A tryptophan, set in a strand near a tyrosine and several leucines, is the most distinctive residue of the site examined here. The target is a glyoxalase from Rhodospirillales, possibly a single domain of it, and the binder is a 120-residue nanobody. Every structure and binding effect described here is a computed prediction, and none is measured.

Target sequence: MRPSQNYKKYGDPKPIKESTVCMEYVRNFHHAAVSVDDVAVGVQWYTDILSASVLYQDETWALLGIGDTRIALVIPGEHPPHLAFEWSGAGEFGPLVTHRDGSASLYVEDPFGNKIELMEPQN

Starting nanobody: QVQLQESGGGLVQPGGSLRLSCAASGLTSGSNLMSWYRQAPGKERELVATTNTDGSWIQYADSVKGRFTISRDNAKNTVSLQMNSLKPEDTAVYYCNLEDYEHHGFDVYWGQGTQVTVSS

Predicted complex (target, then binder):
């Protein structure tokens, strides 16, 4: 989870012109991040109630696998709650923030203030 | 930093088998998710298989269930994909992917890819 300090309101993306040659579009959900007050308590609830697998855990966040999807538990103020998607053409929504591993993403807000991370697929 | 190197691709007849391997270097110890993706010409890259560090969470694409098996050797930081009963539709470049989890979030790494061609 890679919080961005640059949030932009959702704009009107231009329609992507289809091509008959080598057009690659990735539109995949990656994870949801929900707020918890205590990571260990949250992890216990999700593992007990929803049979989650713990993929990662520390004092500020955890990543859980539930079925074929991932749920992050985050402490507000350390990491923002959000939905994250892999999204080809994420840069059409605004400037991407390049992370130290070379990947790029940005946060947008829906009209209600919910944070959405758009992660440009690499390669 | 982390680097991923795939190997084991090649040309194989329908019904045959291949074993792909991906070695990770530069890892700090910790929790990670290692995956295989594939991309055929003109198609989107798609997830094939994924596994967490201790194998307690493993997922397969429906198209490969029962034919492909993901496994890892944590002593060597290596993930493998055993591909059996190969079909022409499995022809693609196969990419290794790693999500490395740590205190500030996670980082995502990709290998360079290895070609698998299933053809008579």
């Amino acid at each position: 989870m890679r919080p961005s300090q640059n949030y932009k309101k959702y704009g009107d993306p231009k329609p992507i012109k289809e091509s008959t040659v080598c057009m690659e579009y990735v539109r995949n959900f990656h994870h949801a991040a929900v707020s918890v007050d205590d990571v260990a308590v949250g992890v216990q609830w999700y593992t007990d109630i929803l049979s989650a697998s713990v993929l990662y855990q520390d004092e500020t966040w955890a990543l859980l696998g539930i079925g074929d999807t991932r749920i992050a538990l985050v402490i507000p103020g350390e990491h923002p709650p959000h939905l994250a998607f892999e999204w080809s053409g994420a840069g059409e929504f605004g400037p991407l923030v390049t992370h130290r591993d070379g990947s790029a993403s940005l946060y947008v807000e829906d009209p209600f203030g919910n944070k959405i991370e758009l992660m440009e697929p690499q390669n | 930093q982390v680097q991923l190197q795939e190997s084991g691709g090649g040309l194989v007849q329908p019904g045959g088998s291949l074993r792909l391997s991906c070695a990770a270097s530069g890892l700090t110890s910790g929790s990670n998710l290692m995956s295989w993706y594939r991309q055929a010409p003109g198609k989107e890259r798609e997830l094939v298989a994924t596994t967490n560090t201790d194998g307690s969470w493993i997922q397969y694409a429906d198209s490969v269930k029962g034919r492909f098996t993901i496994s890892r050797d944590n002593a060597k930081n290596t993930v493998s994909l055993q591909m059996n009963s190969l079909k022409p539709e499995d022809t693609a470049v196969y990419y290794c992917n790693l999500e490395d989890y740590e205190h500030h979030g996670f980082d995502v790494y990709w290998g360079q890819g290895t070609q698998v061609t299933v053809s008579s």

Numbering runs sequentially along each chain, without an antibody scheme. Target residues are marked as such, and all others belong to the binder. The nanobody starts with its CDR2 loop against target Ser53, Leu55 and Gly65, and its CDR3 loop reaching across that tryptophan, target Trp61. Each trial modifies the current lead, the best design so far.

## Trial 1: CDR1

Leu33Phe enlarges a side chain that rests against target Arg70. Binding by this variant is predicted to trail that of the current lead, so leucine stays. No reliable pose emerges to explain why, though a rigid ring may fit less easily than leucine.

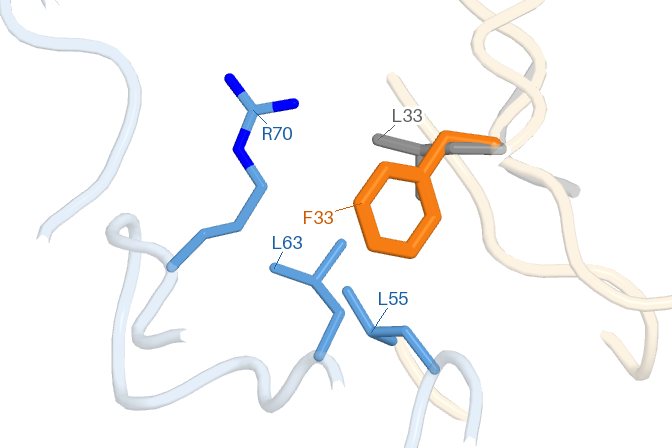
Leu33Phe, overlaid on the earlier design's pose near target Leu55, Leu63 and Arg70, with the old side chain gray, the new one orange and target residues blue. Throughout, dashed lines are the polar contacts of just the one model drawn; the text goes by what most predictions agree on, which may be fewer bonds.

## Trial 2: CDR3

His104Asn replaces a residue that only grazes target His79. The variant is a keeper, predicted to bind better, and becomes the current lead. Asparagine also just brushes target His79. Elsewhere, the Ser56 backbone gains a hydrogen bond to target Ser53, while Leu33 eases away from target Arg70. The local contacts do not explain the gain, which may reflect how the whole binder settles.

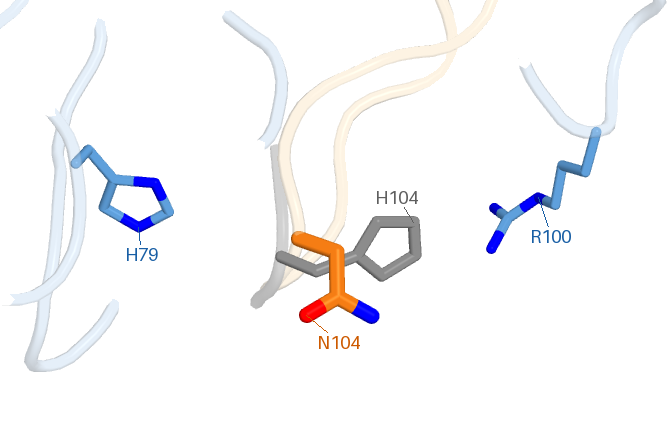
His104Asn with target His79 and Arg100.

## Trial 3: CDR2 and CDR3

In Gly55Arg/Glu102Asn/His103Arg/Val108Thr, the glycine has no steady target contact. The other three make backbone hydrogen bonds: Glu102 to target Trp61, His103 to target Tyr56 and Trp61, and Val108 to target Asp101 and Gln122. His103 also hydrogen-bonds to target Asp58 and lies against it and target Thr60.

This variant is predicted to bind better, and all four replacements carry forward. Arg103 keeps only the bond to target Tyr56 but adds a salt bridge with target Glu59. The Asn102 backbone bonds to both target Tyr56 and Trp61, Thr108 loses the bond to target Gln122, and Arg55 finds no steady partner. Removing a negative charge and adding a positive one plausibly suits this acidic target loop, although no single replacement can be credited.

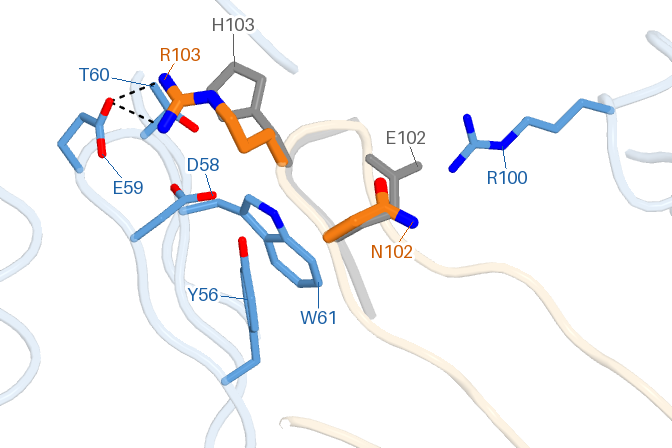
His103Arg and Glu102Asn with target Tyr56, Asp58, Glu59, Thr60, Trp61 and Arg100.

## Trial 4: CDR2 and CDR3

Asn52Leu/Arg103Gln/Phe106Tyr/Asp107Arg alters the asparagine resting on target Leu55, the arginine paired with target Glu59, and the phenylalanine against target His30 and Met119. Asp107 forms a salt bridge with target Arg100 while sitting close to the like-charged target Asp101.

The variant is predicted to bind far worse and is set aside. Its pose is uncertain, but the chemistry suggests a cost: both salt bridges lose their binder charge, and Arg107 could repel target Arg100.

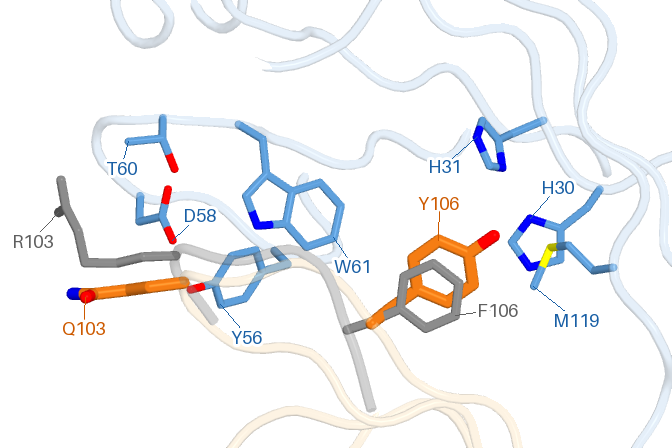
Phe106Tyr and Arg103Gln with target His30, His31, Tyr56, Asp58, Trp61 and Met119.

## Trial 5: CDR3

Thr108Met changes a residue whose backbone hydrogen-bonds to target Asp101. Predicted binding resembles that of the current lead, which keeps threonine. Methionine makes the same bond. A main-chain contact is available to most amino acids, which probably explains the tolerance.

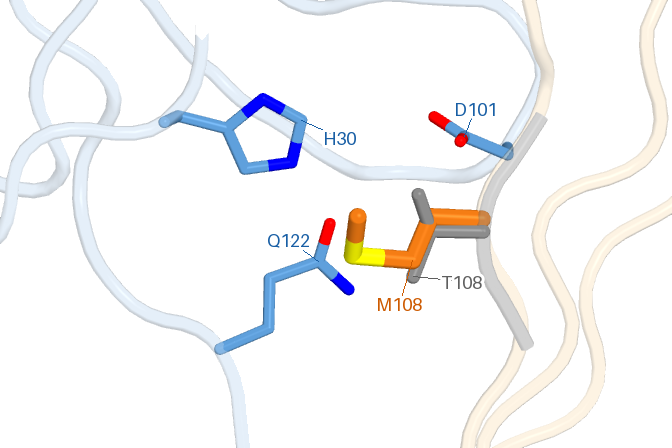
Thr108Met with target His30, Asp101 and Gln122.

## Trial 6: CDR2 and CDR3

In Gln59Glu/Gly105Ala, the glutamine hydrogen-bonds to the backbone of target Gly67 and leans on target Asp68, while the glycine skims target Trp61. This one is dropped, with far worse predicted binding.

Glu59 still touches both target residues but loses the hydrogen bond. Ala105 remains marginal, and added contacts of Leu33 with target Arg70 and Trp110 with target Asn123 do not compensate. Glutamate lacks glutamine's hydrogen-bond donor and puts negative charge beside an aspartate, a likely penalty. Alanine may also restrict a loop shape that glycine allows.

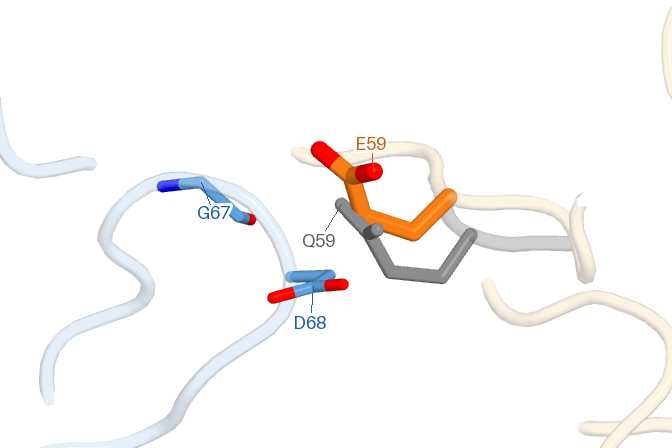
Gln59Glu with target Gly67 and Asp68.

## Trial 7: CDR3

Glu99Thr/Thr108Val replaces a glutamate that hydrogen-bonds to target His30 and forms a salt bridge with target Arg70, along with the threonine whose backbone bonds to target Asp101. The variant is predicted to bind far worse and is not kept. It has no dependable pose. Since earlier leads carry Val108, suspicion falls on Thr99, which is shorter and uncharged.

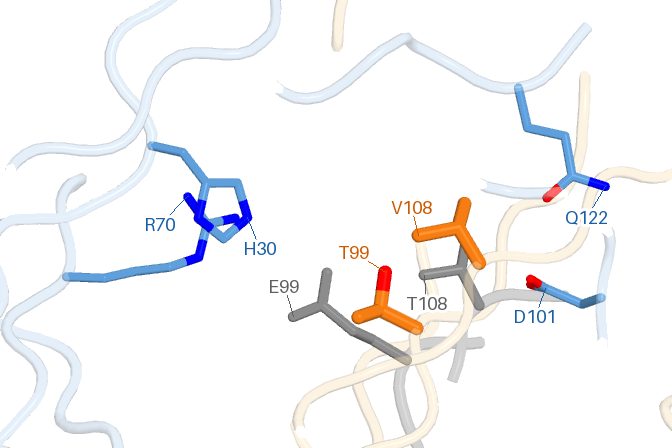
Thr108Val and Glu99Thr with target His30, Arg70, Asp101 and Gln122.

## Trial 8: CDR2 and CDR3

Ser56Asp/Trp57Phe/Gly105Tyr/Phe106Met includes the binder's broadest contact. Trp57 spreads over target Ser53, Leu55, Gly65, Asp68 and Arg70 and hydrogen-bonds to the target Gly67 backbone. The Ser56 backbone bonds to target Ser53, Gly105 skims target Trp61, and Phe106 meets target His30 and Met119.

Predicted binding falls far behind that of the current lead, which stands. Phe57 retains only target Ser53, Leu55 and Gly65, and Asp56 loses its bond. Met106 shifts to target Trp61, while Tyr105 lies against and hydrogen-bonds to target Arg100. Phenylalanine has neither tryptophan's reach nor its ring NH, so a weakened CDR2 patch may outweigh the new CDR3 contacts.

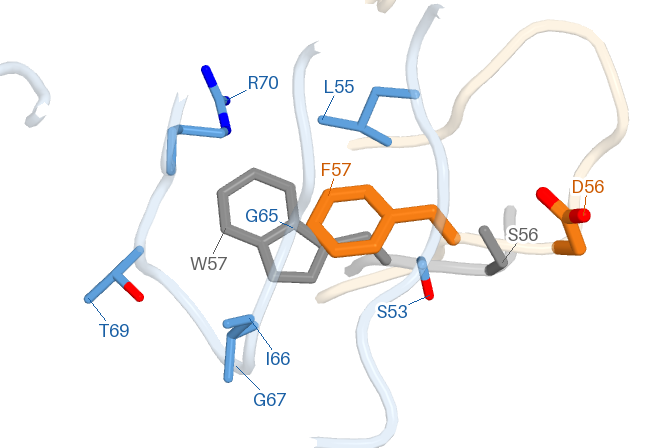
Trp57Phe and Ser56Asp with target Ser53, Leu55, Gly65, Gly67 and Arg70.

## Trial 9: CDR2

Ser56Trp/Gln59Glu changes both flanks of Trp57, where the serine bonds to target Ser53 and the glutamine to target Gly67. The variant is discarded, as it is expected to bind far worse. The model cannot place it with confidence. Glu59 again accompanies a large loss, consistent with repulsion from target Asp68, though the bulky Trp56 could contribute.

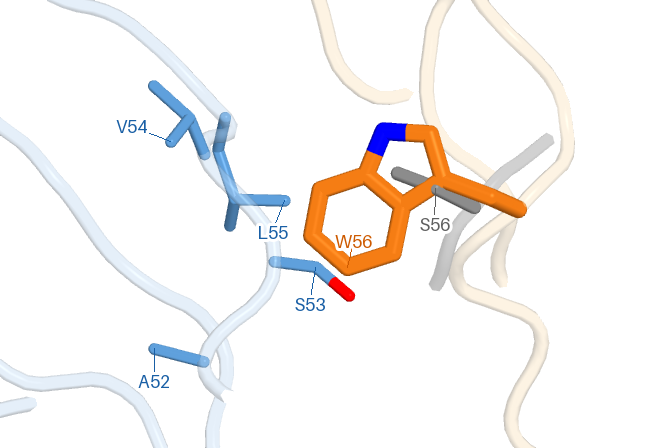
Ser56Trp, overlaid on the earlier design's pose, with target Ala52, Ser53, Val54 and Leu55.

## Trial 10: CDR3

Glu99Arg/Asn102Asp replaces the partner of target His30 and Arg70, and the asparagine whose backbone bonds to target Tyr56 and Trp61. The variant is predicted to bind far worse, leaving the current lead unchanged. No pose is well supported. Arg99 would face another positive charge in target Arg70, which seems the likelier problem, since earlier leads accommodate an acid at 102.

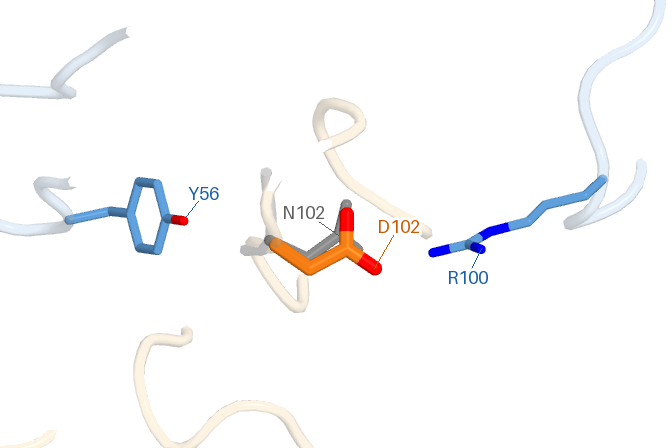
Asn102Asp, overlaid on the earlier design's pose, with target Tyr56 and Arg100.

## Trial 11: CDR1 and CDR2

Ser31Val/Trp57Ile swaps a serine resting on target Tyr56 and the tryptophan spanning target Ser53 to Arg70. Binding is predicted to lag far behind that of the current lead, and neither replacement is kept. The pose is unresolved. Isoleucine offers no flat ring or side-chain hydrogen bond, so it probably cannot stand in for tryptophan, but Val31 is not tested separately.

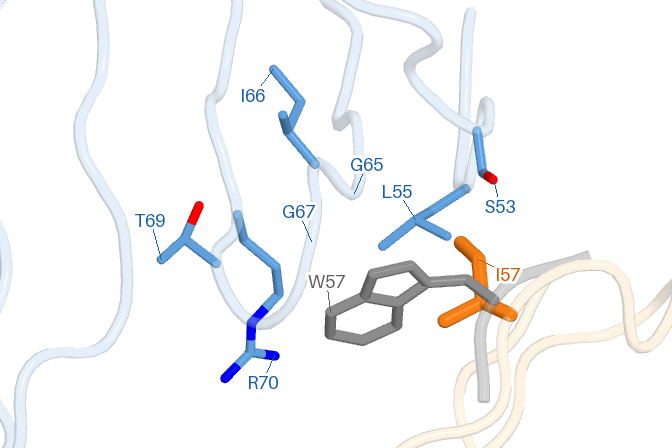
Trp57Ile, overlaid on the earlier design's pose, with target Ser53, Leu55, Gly65, Gly67 and Arg70.

## Trial 12: CDR2 and CDR3

In Asn52Tyr/Asn102Ser/Asn104Ser/Asp107Gly, Asn52 touches target Leu55 and the Asn102 backbone bonds to target Tyr56 and Trp61. Asn104 now grazes target Arg100, the salt-bridge partner of Asp107. The variant is dropped for far worse predicted binding, and yields no trustworthy pose. Tyrosine may crowd position 52, while glycine removes the salt bridge and could loosen CDR3.

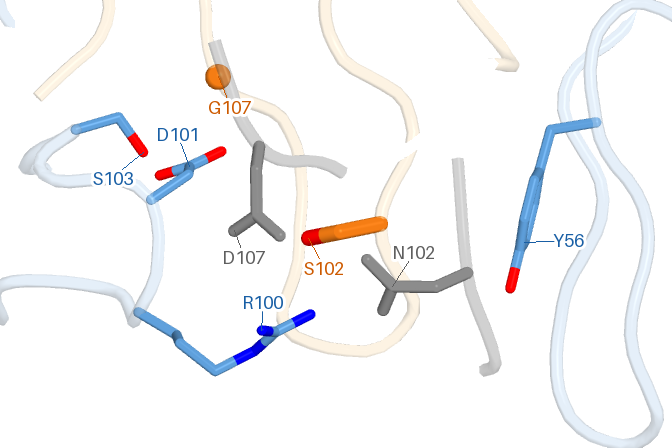
Asn102Ser and Asp107Gly with target Tyr56, Arg100, Asp101 and Ser103.

## Trial 13: CDR2 and CDR3

Ser56Thr/Phe106Ile replaces the serine whose backbone bonds to target Ser53 and the phenylalanine against target His30 and Met119. The variant is predicted to bind far better and becomes the current lead.

Thr56 preserves the backbone bond, and Ile106 sits against target Trp61 and Met119. Glu99 now nestles against target His30. Asp107 and Thr108 move from target Asp101 to target Gln122, where Thr108 makes a backbone-to-backbone hydrogen bond, while Trp110 loses contact with that glutamine. The compact, branched isoleucine may let CDR3 settle more snugly and ease the meeting of two aspartates. Threonine may also help, as the two replacements are not separated.

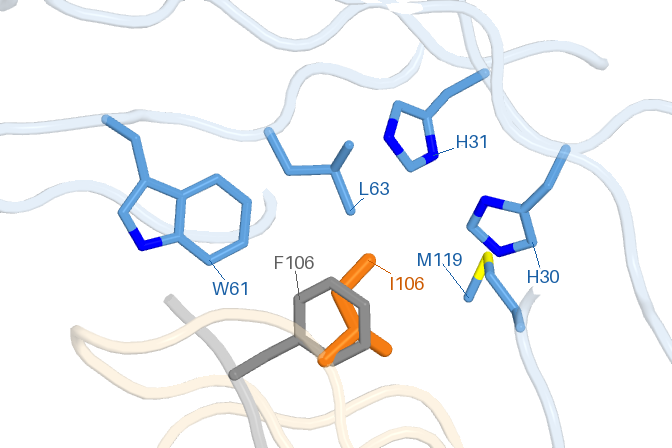
Phe106Ile with target His30, His31, Trp61, Leu63 and Met119.

## Trial 14: CDR2 and CDR3

Asn52Val/Arg103His/Ile106Asn/Tyr109Leu alters the contact with target Leu55, the salt bridge to target Glu59, the packing against target Trp61 and Met119, and a tyrosine lying on target Gln122 and Asn123. Predicted binding is far below that of the current lead, which is retained. Without a credible pose the cause is uncertain, but polar Asn106 seems poorly matched to its nonpolar neighbors, and histidine is usually uncharged.

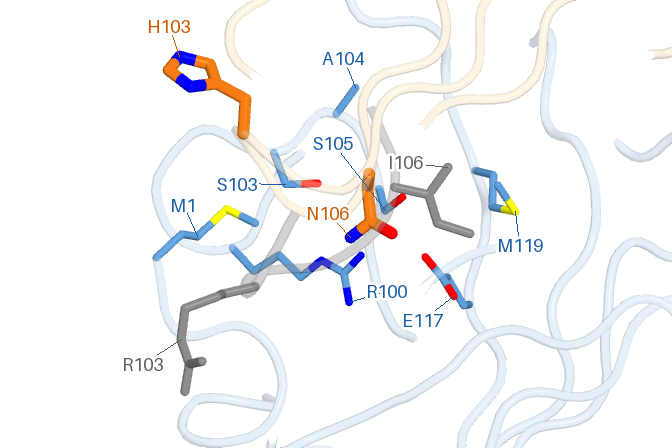
Arg103His and Ile106Asn, overlaid on the earlier design's pose, with target Arg100, Ser103, Ser105, Glu117 and Met119.

## Trial 15: CDR2 and CDR3

Trp57Phe/Gln59Arg/Tyr101Met/Asn102Phe replaces both residues that bond to the target Gly67 backbone. It also changes Tyr101, which lies against target Leu55, Tyr56 and Leu63, and Asn102, whose backbone bonds to target Trp61. The variant is rejected, with far worse predicted binding and no settled pose. Losing the tryptophan and tyrosine together probably weakens the packing around target Leu55, masking any benefit of arginine near target Asp68.

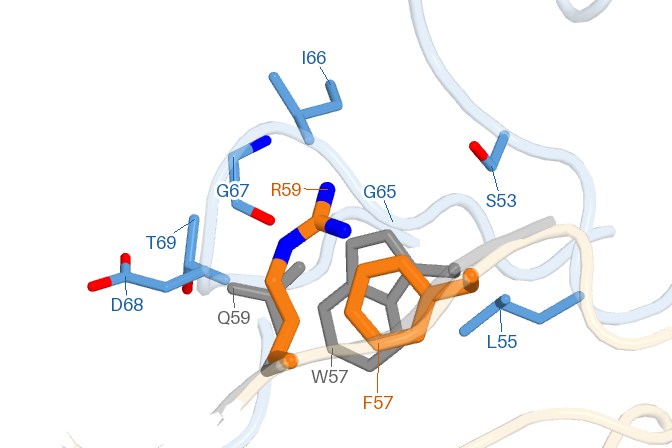
Trp57Phe and Gln59Arg, overlaid on the earlier design's pose, with target Ser53, Leu55, Gly65, Gly67 and Asp68.

## Trial 16: CDR1 and CDR3

In Ser31Gly/Leu33Val/Arg103Ile/Tyr109Asn, Ser31 now only brushes target Leu55 and Tyr56, and Leu33 brushes target Arg70. Arg103 bonds to target Tyr56 and Glu59, and Tyr109 rests on target Gln122 and Asn123. The variant is predicted to bind far worse and is not adopted.

Ile103 keeps the backbone bond to target Tyr56 but cannot form the salt bridge. Asn109 scarcely reaches target Gln122, which Asp107 also leaves. Gly31 stays marginal, while Val33 gains contact with target Leu55 and Tyr101 with target Trp61. The lost charge pair and thinner contact with the target's C-terminus probably outweigh that extra packing.

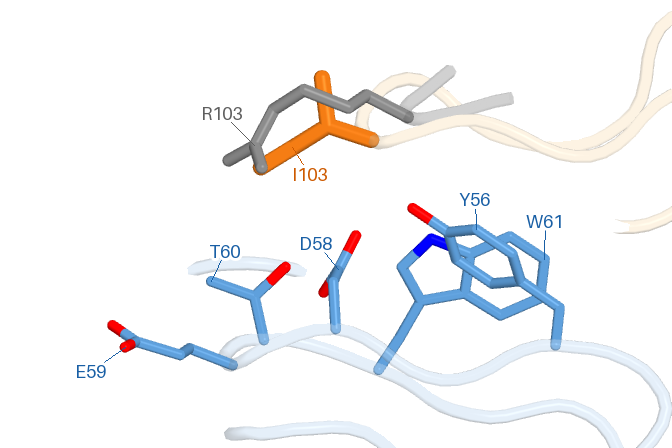
Arg103Ile with target Tyr56, Asp58, Glu59, Thr60 and Trp61.

## What the target wants

The best design comes from trial 13 and carries Gly55Arg/Ser56Thr/Glu102Asn/His103Arg/His104Asn/Phe106Ile/Val108Thr. It is predicted to bind far better than the starting nanobody, and its interface is modelled with confidence.

Final sequence: QVQLQESGGGLVQPGGSLRLSCAASGLTSGSNLMSWYRQAPGKERELVATTNTDRTWIQYADSVKGRFTISRDNAKNTVSLQMNSLKPEDTAVYYCNLEDYNRNGIDTYWGQGTQVTVSS

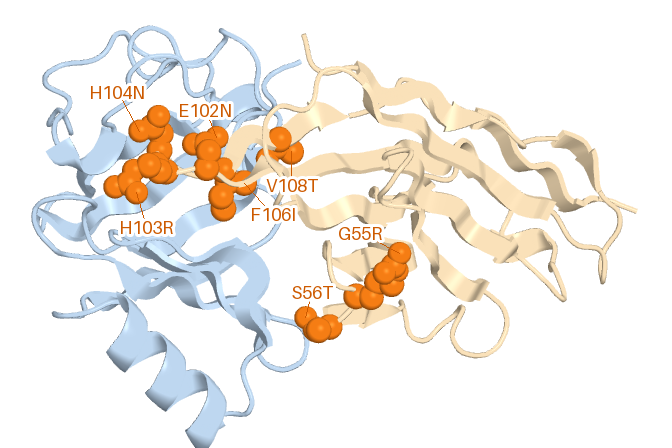
The whole final complex, with the target pale blue, the binder pale orange and side chains that differ from the start as orange spheres.

Most replacements arrive in groups, so preferences at single positions are inferences. The predictions favor large aromatics around target Leu55, with Trp57 covering one side and Tyr101 reaching target Tyr56 and Leu63. They also favor a compact, branched, nonpolar residue, Ile106, against target Trp61 and Met119, and the broad ring of Tyr109 on target Gln122 and Asn123.

Around this packing, they favor matched polar groups: neutral Gln59 bonding to target Gly67, acidic Glu99 at target His30 near Arg70, and basic Arg103 paired with target Glu59. Positions 56, 102 and 108 bond through their backbones, with small polar side chains in the best design, and 108 also accepts methionine.

The predictions argue against phenylalanine at 33 and, less directly, against shrinking Trp57, placing an acid beside target Asp68, removing or reversing the charge at 99, and replacing Asn52 or Asp107.